# Mutational analysis of a minibinder against an Hpt domain protein

The target was the Hpt domain protein of *Marinomonas spartinae*.

Target sequence: MVETVVFDFNDFKNRMASSNELMALVAAEFLREAAYLVSQLDESIQAEDWLQVAQVAHRLKGASAEVSGQAMTESARAIEFAAKEGDFSVIAELYVALNKYYVALRDELSEFLLAK

Starting binder sequence: SEEERLAAMREFIQIVADMLKQSKHGWLKRALKQFLRQNLAPLKEEVEEVVAASDAADAAGESEDDEDFNQ

Backbone model:
Amino acid sequence: MVETVVFDFNDFKNRMASSNELMALVAAEFLREAAYLVSQLDESIQAEDWLQVAQVAHRLKGASAEVSGQAMTESARAIEFAAKEGDFSVIAELYVALNKYYVALRDELSEFLLAK
Amino acid sequence: SEEERLAAMREFIQIVADMLKQSKHGWLKRALKQFLRQNLAPLKEEVEEVVAASDAADAAGESEDDEDFNQ
């Protein structure tokens, strides 16, 4: 059972072999990639390009999992699934949830980077 | 001691090399390669061997996010 966890710091640390330097570089690269992908997701939804919505959501799912952003990962998974299944009407509200979790994850990773 | 420091660096190069082999994400591979070059420069020859192997695998078109998407 997956609980709504914005950021699992201990899981992220374990993934990065407990290296603060690696965590910082990976977090910084994720923030750049995620900002781009979230913008692309929003544009794809507005264009009703549902194949691209699924593809971008898939990439967001993988990216957020690598930094242990569980809530964002599950939100991206829900969007990918909805787009692939043709449930287009729910995608706008699923995007609102994803953006909320992205902002929270971004803030936590940014706080980690500043504390370095 | 210098020997212990270099041995720890070599061990960490292997850990990151394994991460590079398992990663399917271009952005993550870029971060890992940057980490190796910035933090393990004393072992530059070994770092560049690992990076070159990863670059060669990327050029061969081995799995990325898009391939996983279609499975």

All structures and binding outcomes described here were computed predictions, and none was measured.

## Helix 2 and its surroundings

The first design carried the binder mutations N39F and E49A, and its predicted binding was stronger. On helix 2, Asn39 had contacted only target Glu21, whereas Phe39 also reached target Leu25, plausibly burying more hydrophobic surface. Position 49, on helix 3, made no stable contact either way, although its contribution was not tested separately. This design became the parent sequence, the running best, which was replaced only when a design improved on it.

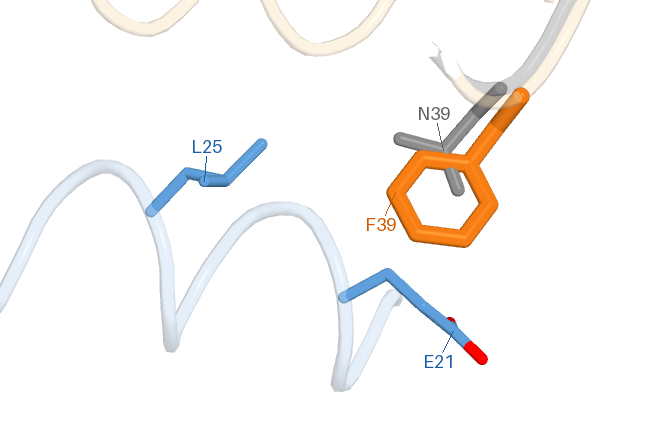
N39F beside target Glu21 and Leu25, with the old side chain gray, the new one orange and target residues blue. Here and below, any dashes link polar atoms that lie close in one sampled model; the text counts only contacts that most of the models share.

A31Q with Q71N was predicted to impair binding severely. Binder Ala31 had sat against target Leu25, Val26 and Glu29, while the terminal Gln71 had no lasting partner. The variant could not be placed reliably, so crowding by the larger glutamine at position 31 remained an inference.

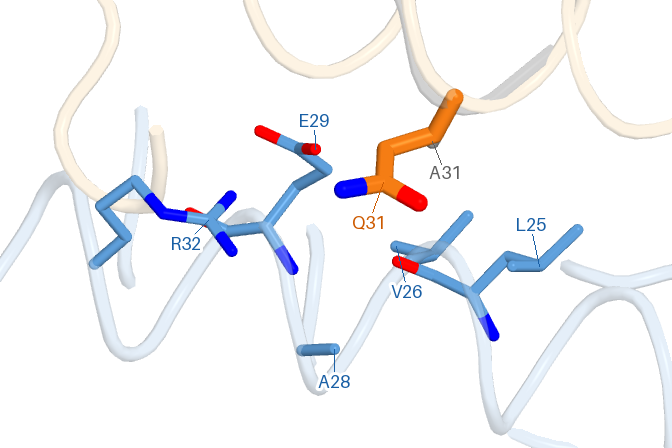
A31Q superimposed on the earlier pose, near target Leu25, Val26 and Glu29.

For F12M with Q34R, the predicted effect was positive, and both mutations entered the parent sequence. On helix 1, Phe12 had touched target Ala17 and Ser19, and Met12 kept only Ala17. Arg34 retained the glutamine's contact with target Leu25 but approached the similarly charged target Arg32. These contacts did not explain the gain, although Arg34 formed a salt bridge with target Glu29 in later models.

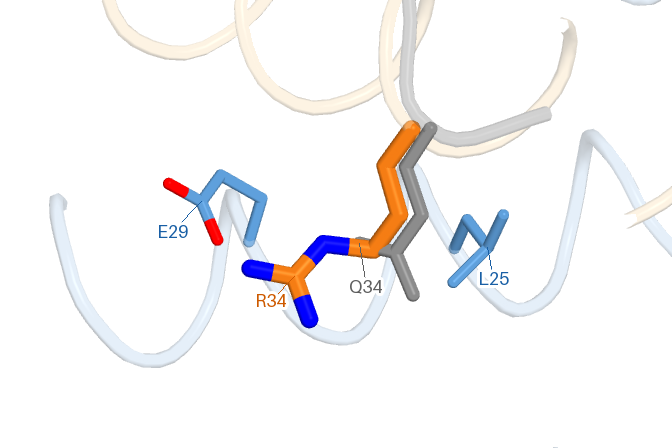
Q34R with target Leu25 and Glu29.

A design combining R30N and A31V was far less likely to bind, by the model. Binder Arg30 had formed salt bridges with target Glu29 and Glu33, and the short, neutral asparagine reached neither. Val31 added target Leu25 to the alanine's contacts in this parent, while binder Arg34 lost Leu25 and binder Asp68 lost its hydrogen bond to target His58. Lost charge pairing and crowding may both have contributed.

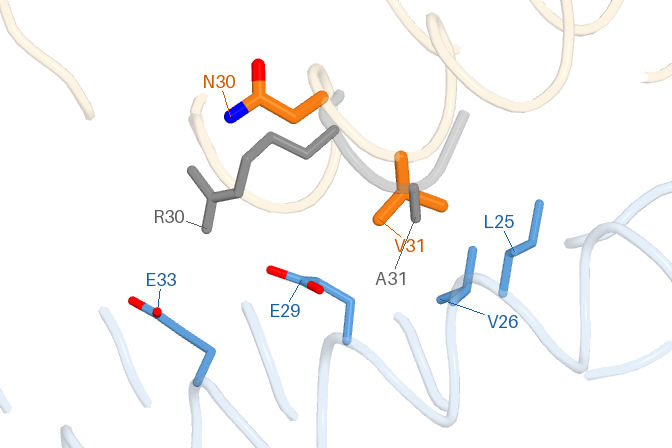
A31V and R30N opposite target Leu25, Val26, Glu29 and Glu33.

## The C-terminal loop and accompanying helix positions

Q38R, D66P and F69Y together left predicted binding essentially unchanged and were not retained. Binder Phe69 had rested against target Ala54, Gln55, His58 and Lys84, of which Tyr69 kept only His58. Pro66 gave up a marginal contact with target Arg59, binder Asp68 lost its hydrogen bond, and position 38 still only grazed target Leu25. These loop contacts therefore seemed dispensable, unless another change had compensated.

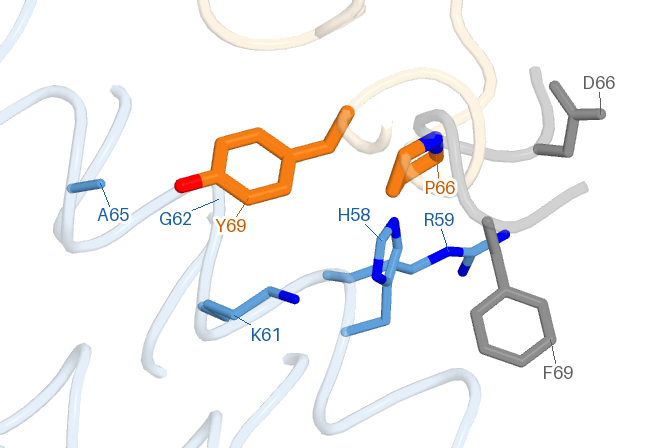
F69Y and D66P near target His58 and Arg59, with the old binder overlaid on the new pose.

With A31V, D66S and F69L, predicted binding was weaker. Neither Ser66 nor Leu69 maintained a contact with the target, and binder Asp68 again lost its hydrogen bond. Val31 once more met target Leu25 as binder Arg34 lost it, so the cost could not be divided between helix and loop.

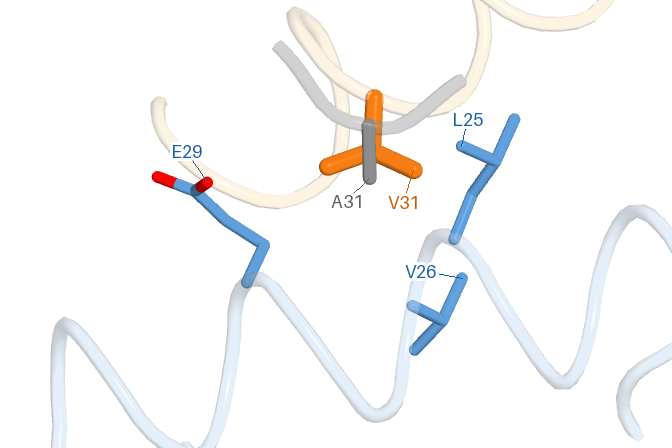
A31V against target Leu25, Val26 and Glu29.

L40M, D65E and E67A were predicted to improve binding, and all three joined the parent sequence. Binder positions 40 and 67 had no persistent contact before or after. Asp65 had brushed target Arg59, whereas Glu65 lay near target Glu33, a pairing that would ordinarily repel. The contacts thus offered no explanation for the improvement.

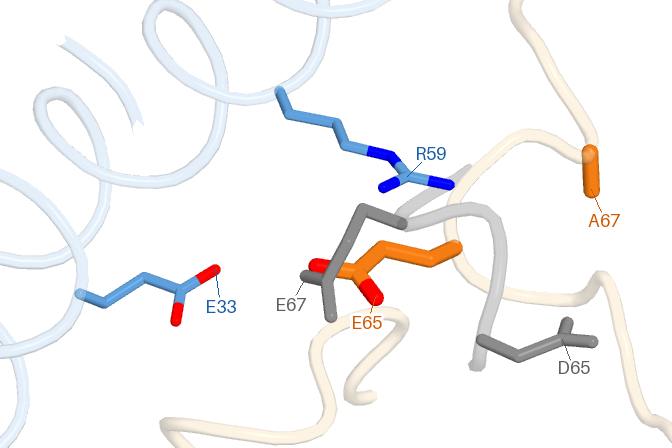
D65E and E67A with target Glu33 and Arg59, the old binder overlaid on the new pose.

## The contacting faces of helices 1 and 2

The predicted effect of M19A with the reversion E65D was negative. Binder Met19 had lain against target Met16 and Leu22, which alanine no longer reached, probably leaving that hydrophobic patch less covered. Asp65 lost the proximity to target Glu33, but it also undid part of the preceding design and may have shared in the decline.

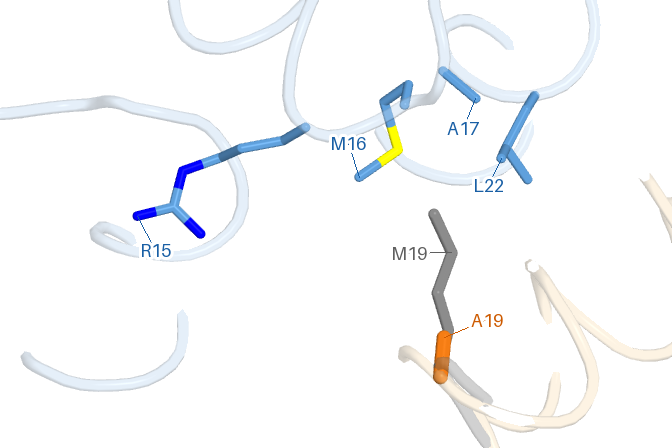
M19A facing target Arg15, Met16, Ala17 and Leu22.

A31S with Q38L made the design less likely to bind, by the model. Ser31 kept the alanine's contact with target Val26 but lost Glu29, while Leu38, like the glutamine, only skimmed target Leu25. A hydroxyl is costly to bury without a partner, which may explain why even a small substitute suited position 31 poorly.

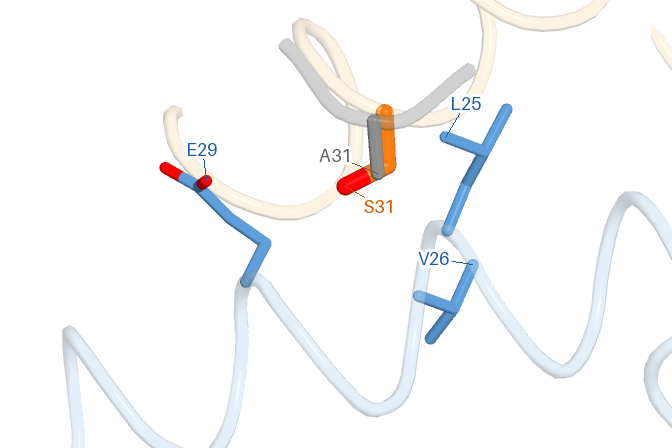
A31S beside target Leu25, Val26 and Glu29.

Predicted binding was much weaker after M19W and Q38F. Trp19 preserved the methionine's contacts with target Met16 and Leu22 and added Arg15, while Phe38 lost the faint contact with target Leu25. Taken with the alanine result, this suggested that position 19 needed reach and flexibility rather than bulk, although neither mutation was made alone.

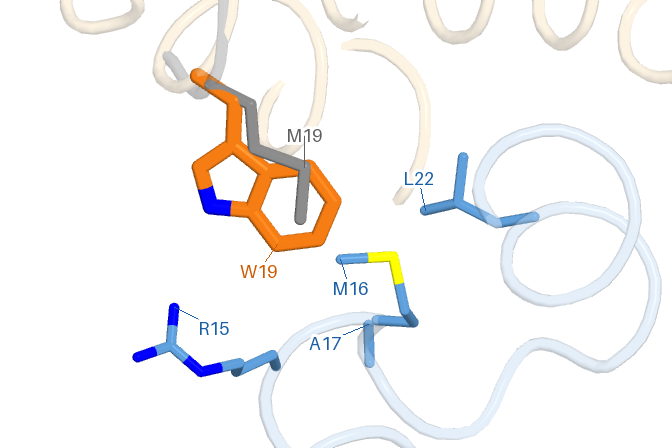
M19W among target Arg15, Met16, Ala17 and Leu22.

I15T with L28M had a neutral predicted effect, and the parent sequence was kept. The smaller Thr15 loosened the isoleucine's contact with target Ala17, while Met28 met target Val26 and Glu66 as leucine had. Position 28 apparently accepted another nonpolar side chain of similar size.

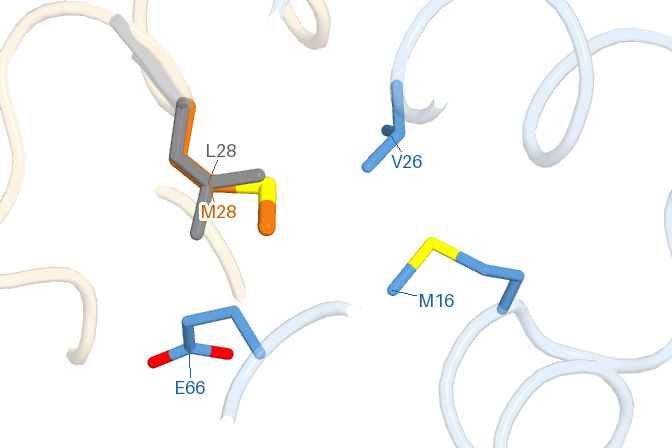
L28M with target Met16, Val26 and Glu66.

The combination of R30L, A31V and L32I was predicted to impair binding greatly. Leucine could not replace the salt bridges from binder Arg30 to target Glu29 and Glu33, and the branched Ile32 retained only a trace of the contact between Leu32 and target Leu22. Val31 again touched target Leu25 while binder Arg34 lost it. Each mutation was a plausible contributor.

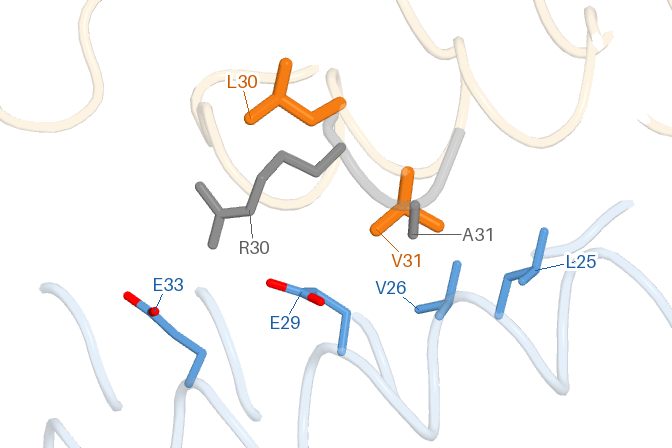
A31V and R30L near target Leu25, Val26, Glu29 and Glu33.

## Around target His58 and Leu25

A31M, D68E and F69R had a strongly negative predicted effect. In the parent sequence, Ala31 had fitted against target Val26 and Glu29, Asp68 had hydrogen-bonded to target His58, and Phe69 had covered target Leu51, Ala54, Gln55, His58 and Lys84. No dependable arrangement emerged for the variant. Methionine may have been too long for its site, and arginine may have been repelled by target Lys84.

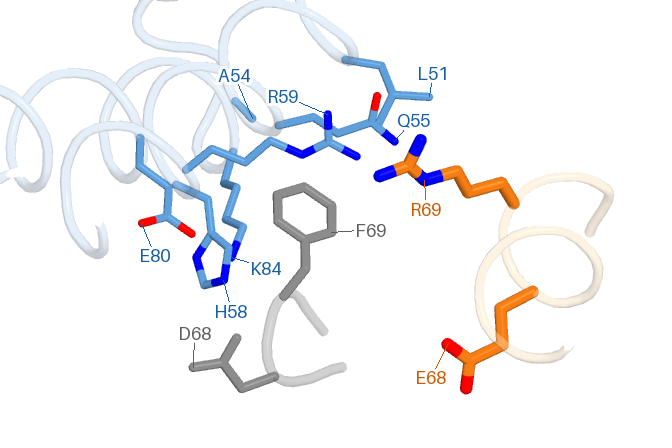
F69R and D68E superimposed on the earlier pose, near target Leu51, Ala54, Gln55, His58 and Lys84.

With R34Y and F35I, the binder was far less likely to bind, by the model. Arg34 had contacted target Leu25 and paired with Glu29, whereas Tyr34 touched that glutamate without an opposing charge. Phe35 had spanned target Glu21, Leu22 and Leu25, but Ile35 met Leu25 and Val26. Binder Met12 also moved from target Ala17 to Glu21 and Leu22, suggesting a rearrangement around the space vacated by the ring.

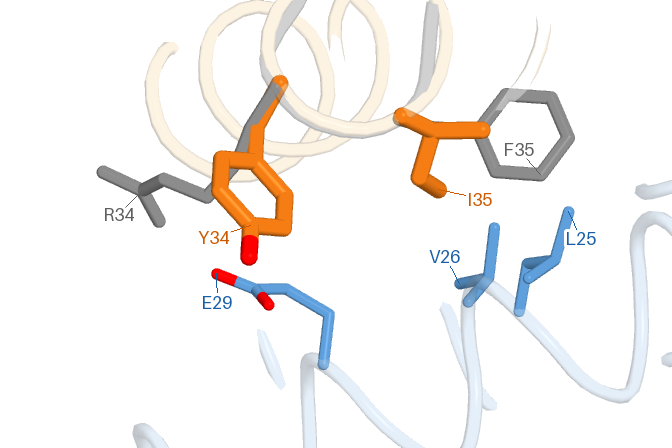
F35I and R34Y with target Leu25, Val26 and Glu29, the old binder overlaid on the new pose.

M12V with D68V gave much weaker predicted binding. Val12 lost the methionine's contact with target Ala17, and Val68, lacking a polar side chain, only grazed target His58. Because the Asp68 hydrogen bond had disappeared earlier without a net penalty, its loss seemed insufficient to explain so large a decline.

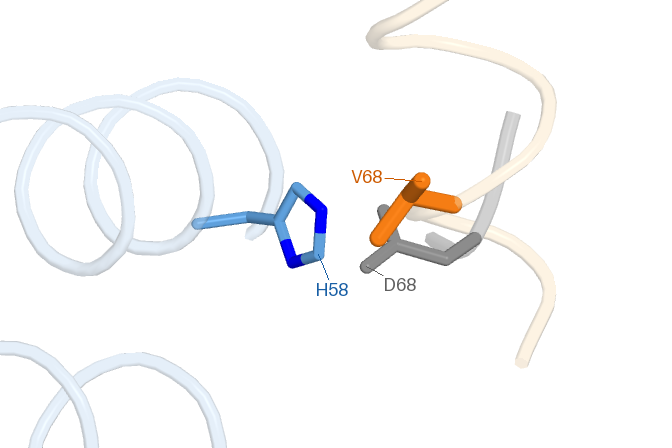
D68V beside target His58.

## Along helix 2 from its preceding loop

L28D and R30N were predicted to impair binding sharply. Binder Leu28 had contacted target Val26 and Glu66, and binder Arg30 had bridged to target Glu29 and Glu33. The variant's placement was too uncertain to assign contacts, but adding a carboxylate and removing a positive charge would be expected to suit this acidic surface badly.

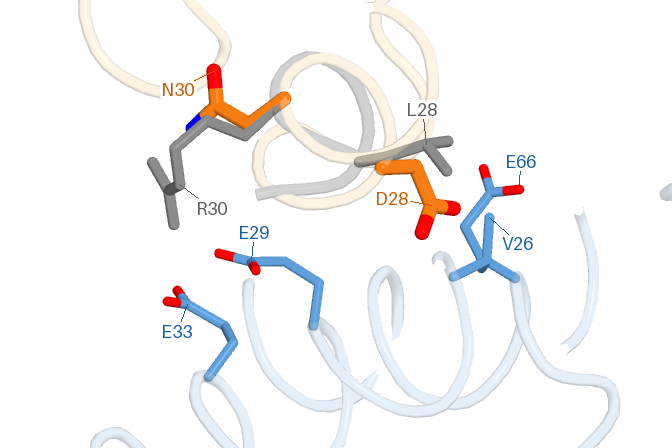
L28D and R30N superimposed on the earlier pose, with target Val26, Glu29, Glu33 and Glu66.

For H25Y with A31V, the predicted effect was large and negative. In the binder loop, Tyr25 kept the histidine's contacts with target Gly62 and Glu66. Val31 gained target Leu25, while binder Arg34 and Phe39 both lost it. The recurring pattern suggested that valine disturbed the seating of helix 2, although a cost from the tyrosine could not be excluded.

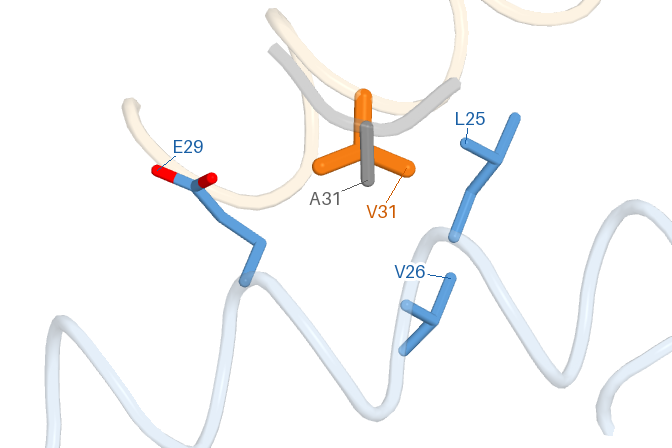
A31V facing target Leu25, Val26 and Glu29.

Predicted binding was far weaker with W27L and Q38I. Binder Trp27 had stretched across target Val26, Glu29, Phe30, Glu33, Ala63 and Glu66, and leucine lost Val26 and Glu66. Ile38 no longer brushed target Leu25, and binder Ile15 left target Ala17. New contacts from binder Leu28 to target Met16 and binder Asp68 to target His58 apparently could not make up for the broad indole ring.

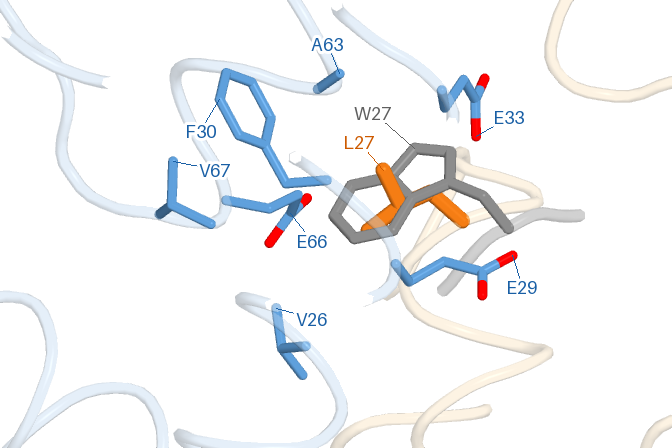
W27L among target Val26, Glu29, Phe30, Glu33, Ala63 and Glu66.

A design bearing F35L, F39H and D68Y was much less likely to bind, by the model. The two binder phenylalanines had together covered target Glu21, Leu22 and Leu25, and Asp68 had bonded to target His58. No trustworthy complex was obtained, so reduced hydrophobic coverage was only one possible cause.

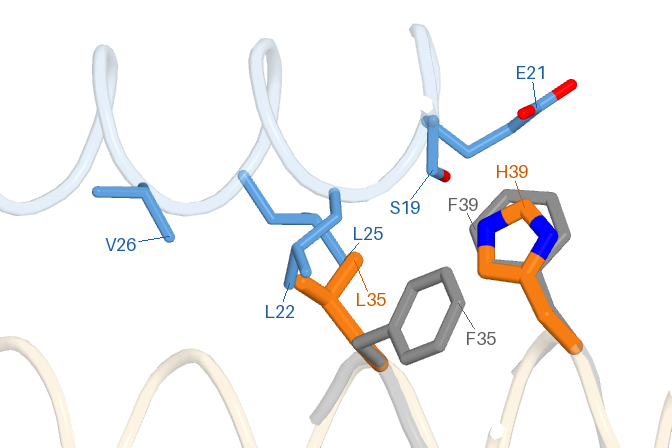
F35L and F39H superimposed on the earlier pose, near target Glu21, Leu22 and Leu25.

## The interface as a whole

The best design carried F12M, Q34R, N39F, L40M, E49A, D65E and E67A. Its predicted binding was far stronger than that of the starting binder, and its interface was modelled with confidence.

Final binder sequence: SEEERLAAMREMIQIVADMLKQSKHGWLKRALKRFLRQFMAPLKEEVEAVVAASDAADAAGESEEDADFNQ

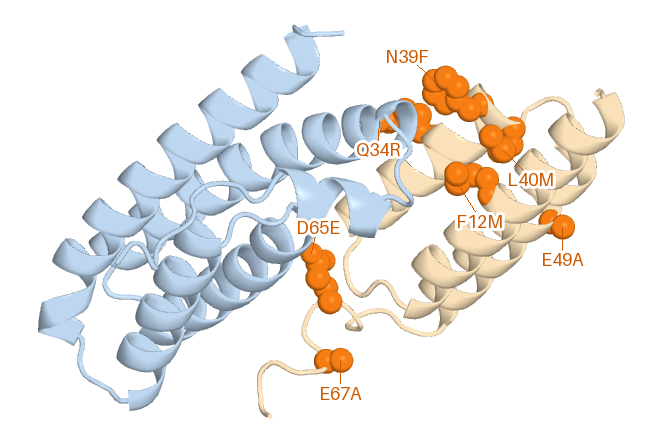
The final complex, with the target pale blue, the binder pale orange and side chains that differ from the start as orange spheres.

Because mutations were always made in groups, the preferences of single positions remained inferences. The predictions favored an interface carried by binder helix 2, with a broad aromatic at position 27, leucine or methionine at 28, leucine at 32, and phenylalanines at 35 and 39 over target Glu21 and Leu25. Alanine was preferred at position 31, since every design that replaced it fared worse. Arginines at 30 and 34 complemented the acidic patch formed by target Glu29 and Glu33.

On binder helix 1, the predictions favored flexible methionines at position 12, beside target Ala17, and at 19, over target Met16 and Leu22. Binder Asp68 and Phe69 extended the interface around target His58, although this loop tolerated some change. The predictions argued against enlarging position 31, placing an acid at 28, removing the positive charges at 30 and 34, putting a very small or very bulky residue at 19, and trading the rings at 27 and 35 for smaller aliphatic side chains.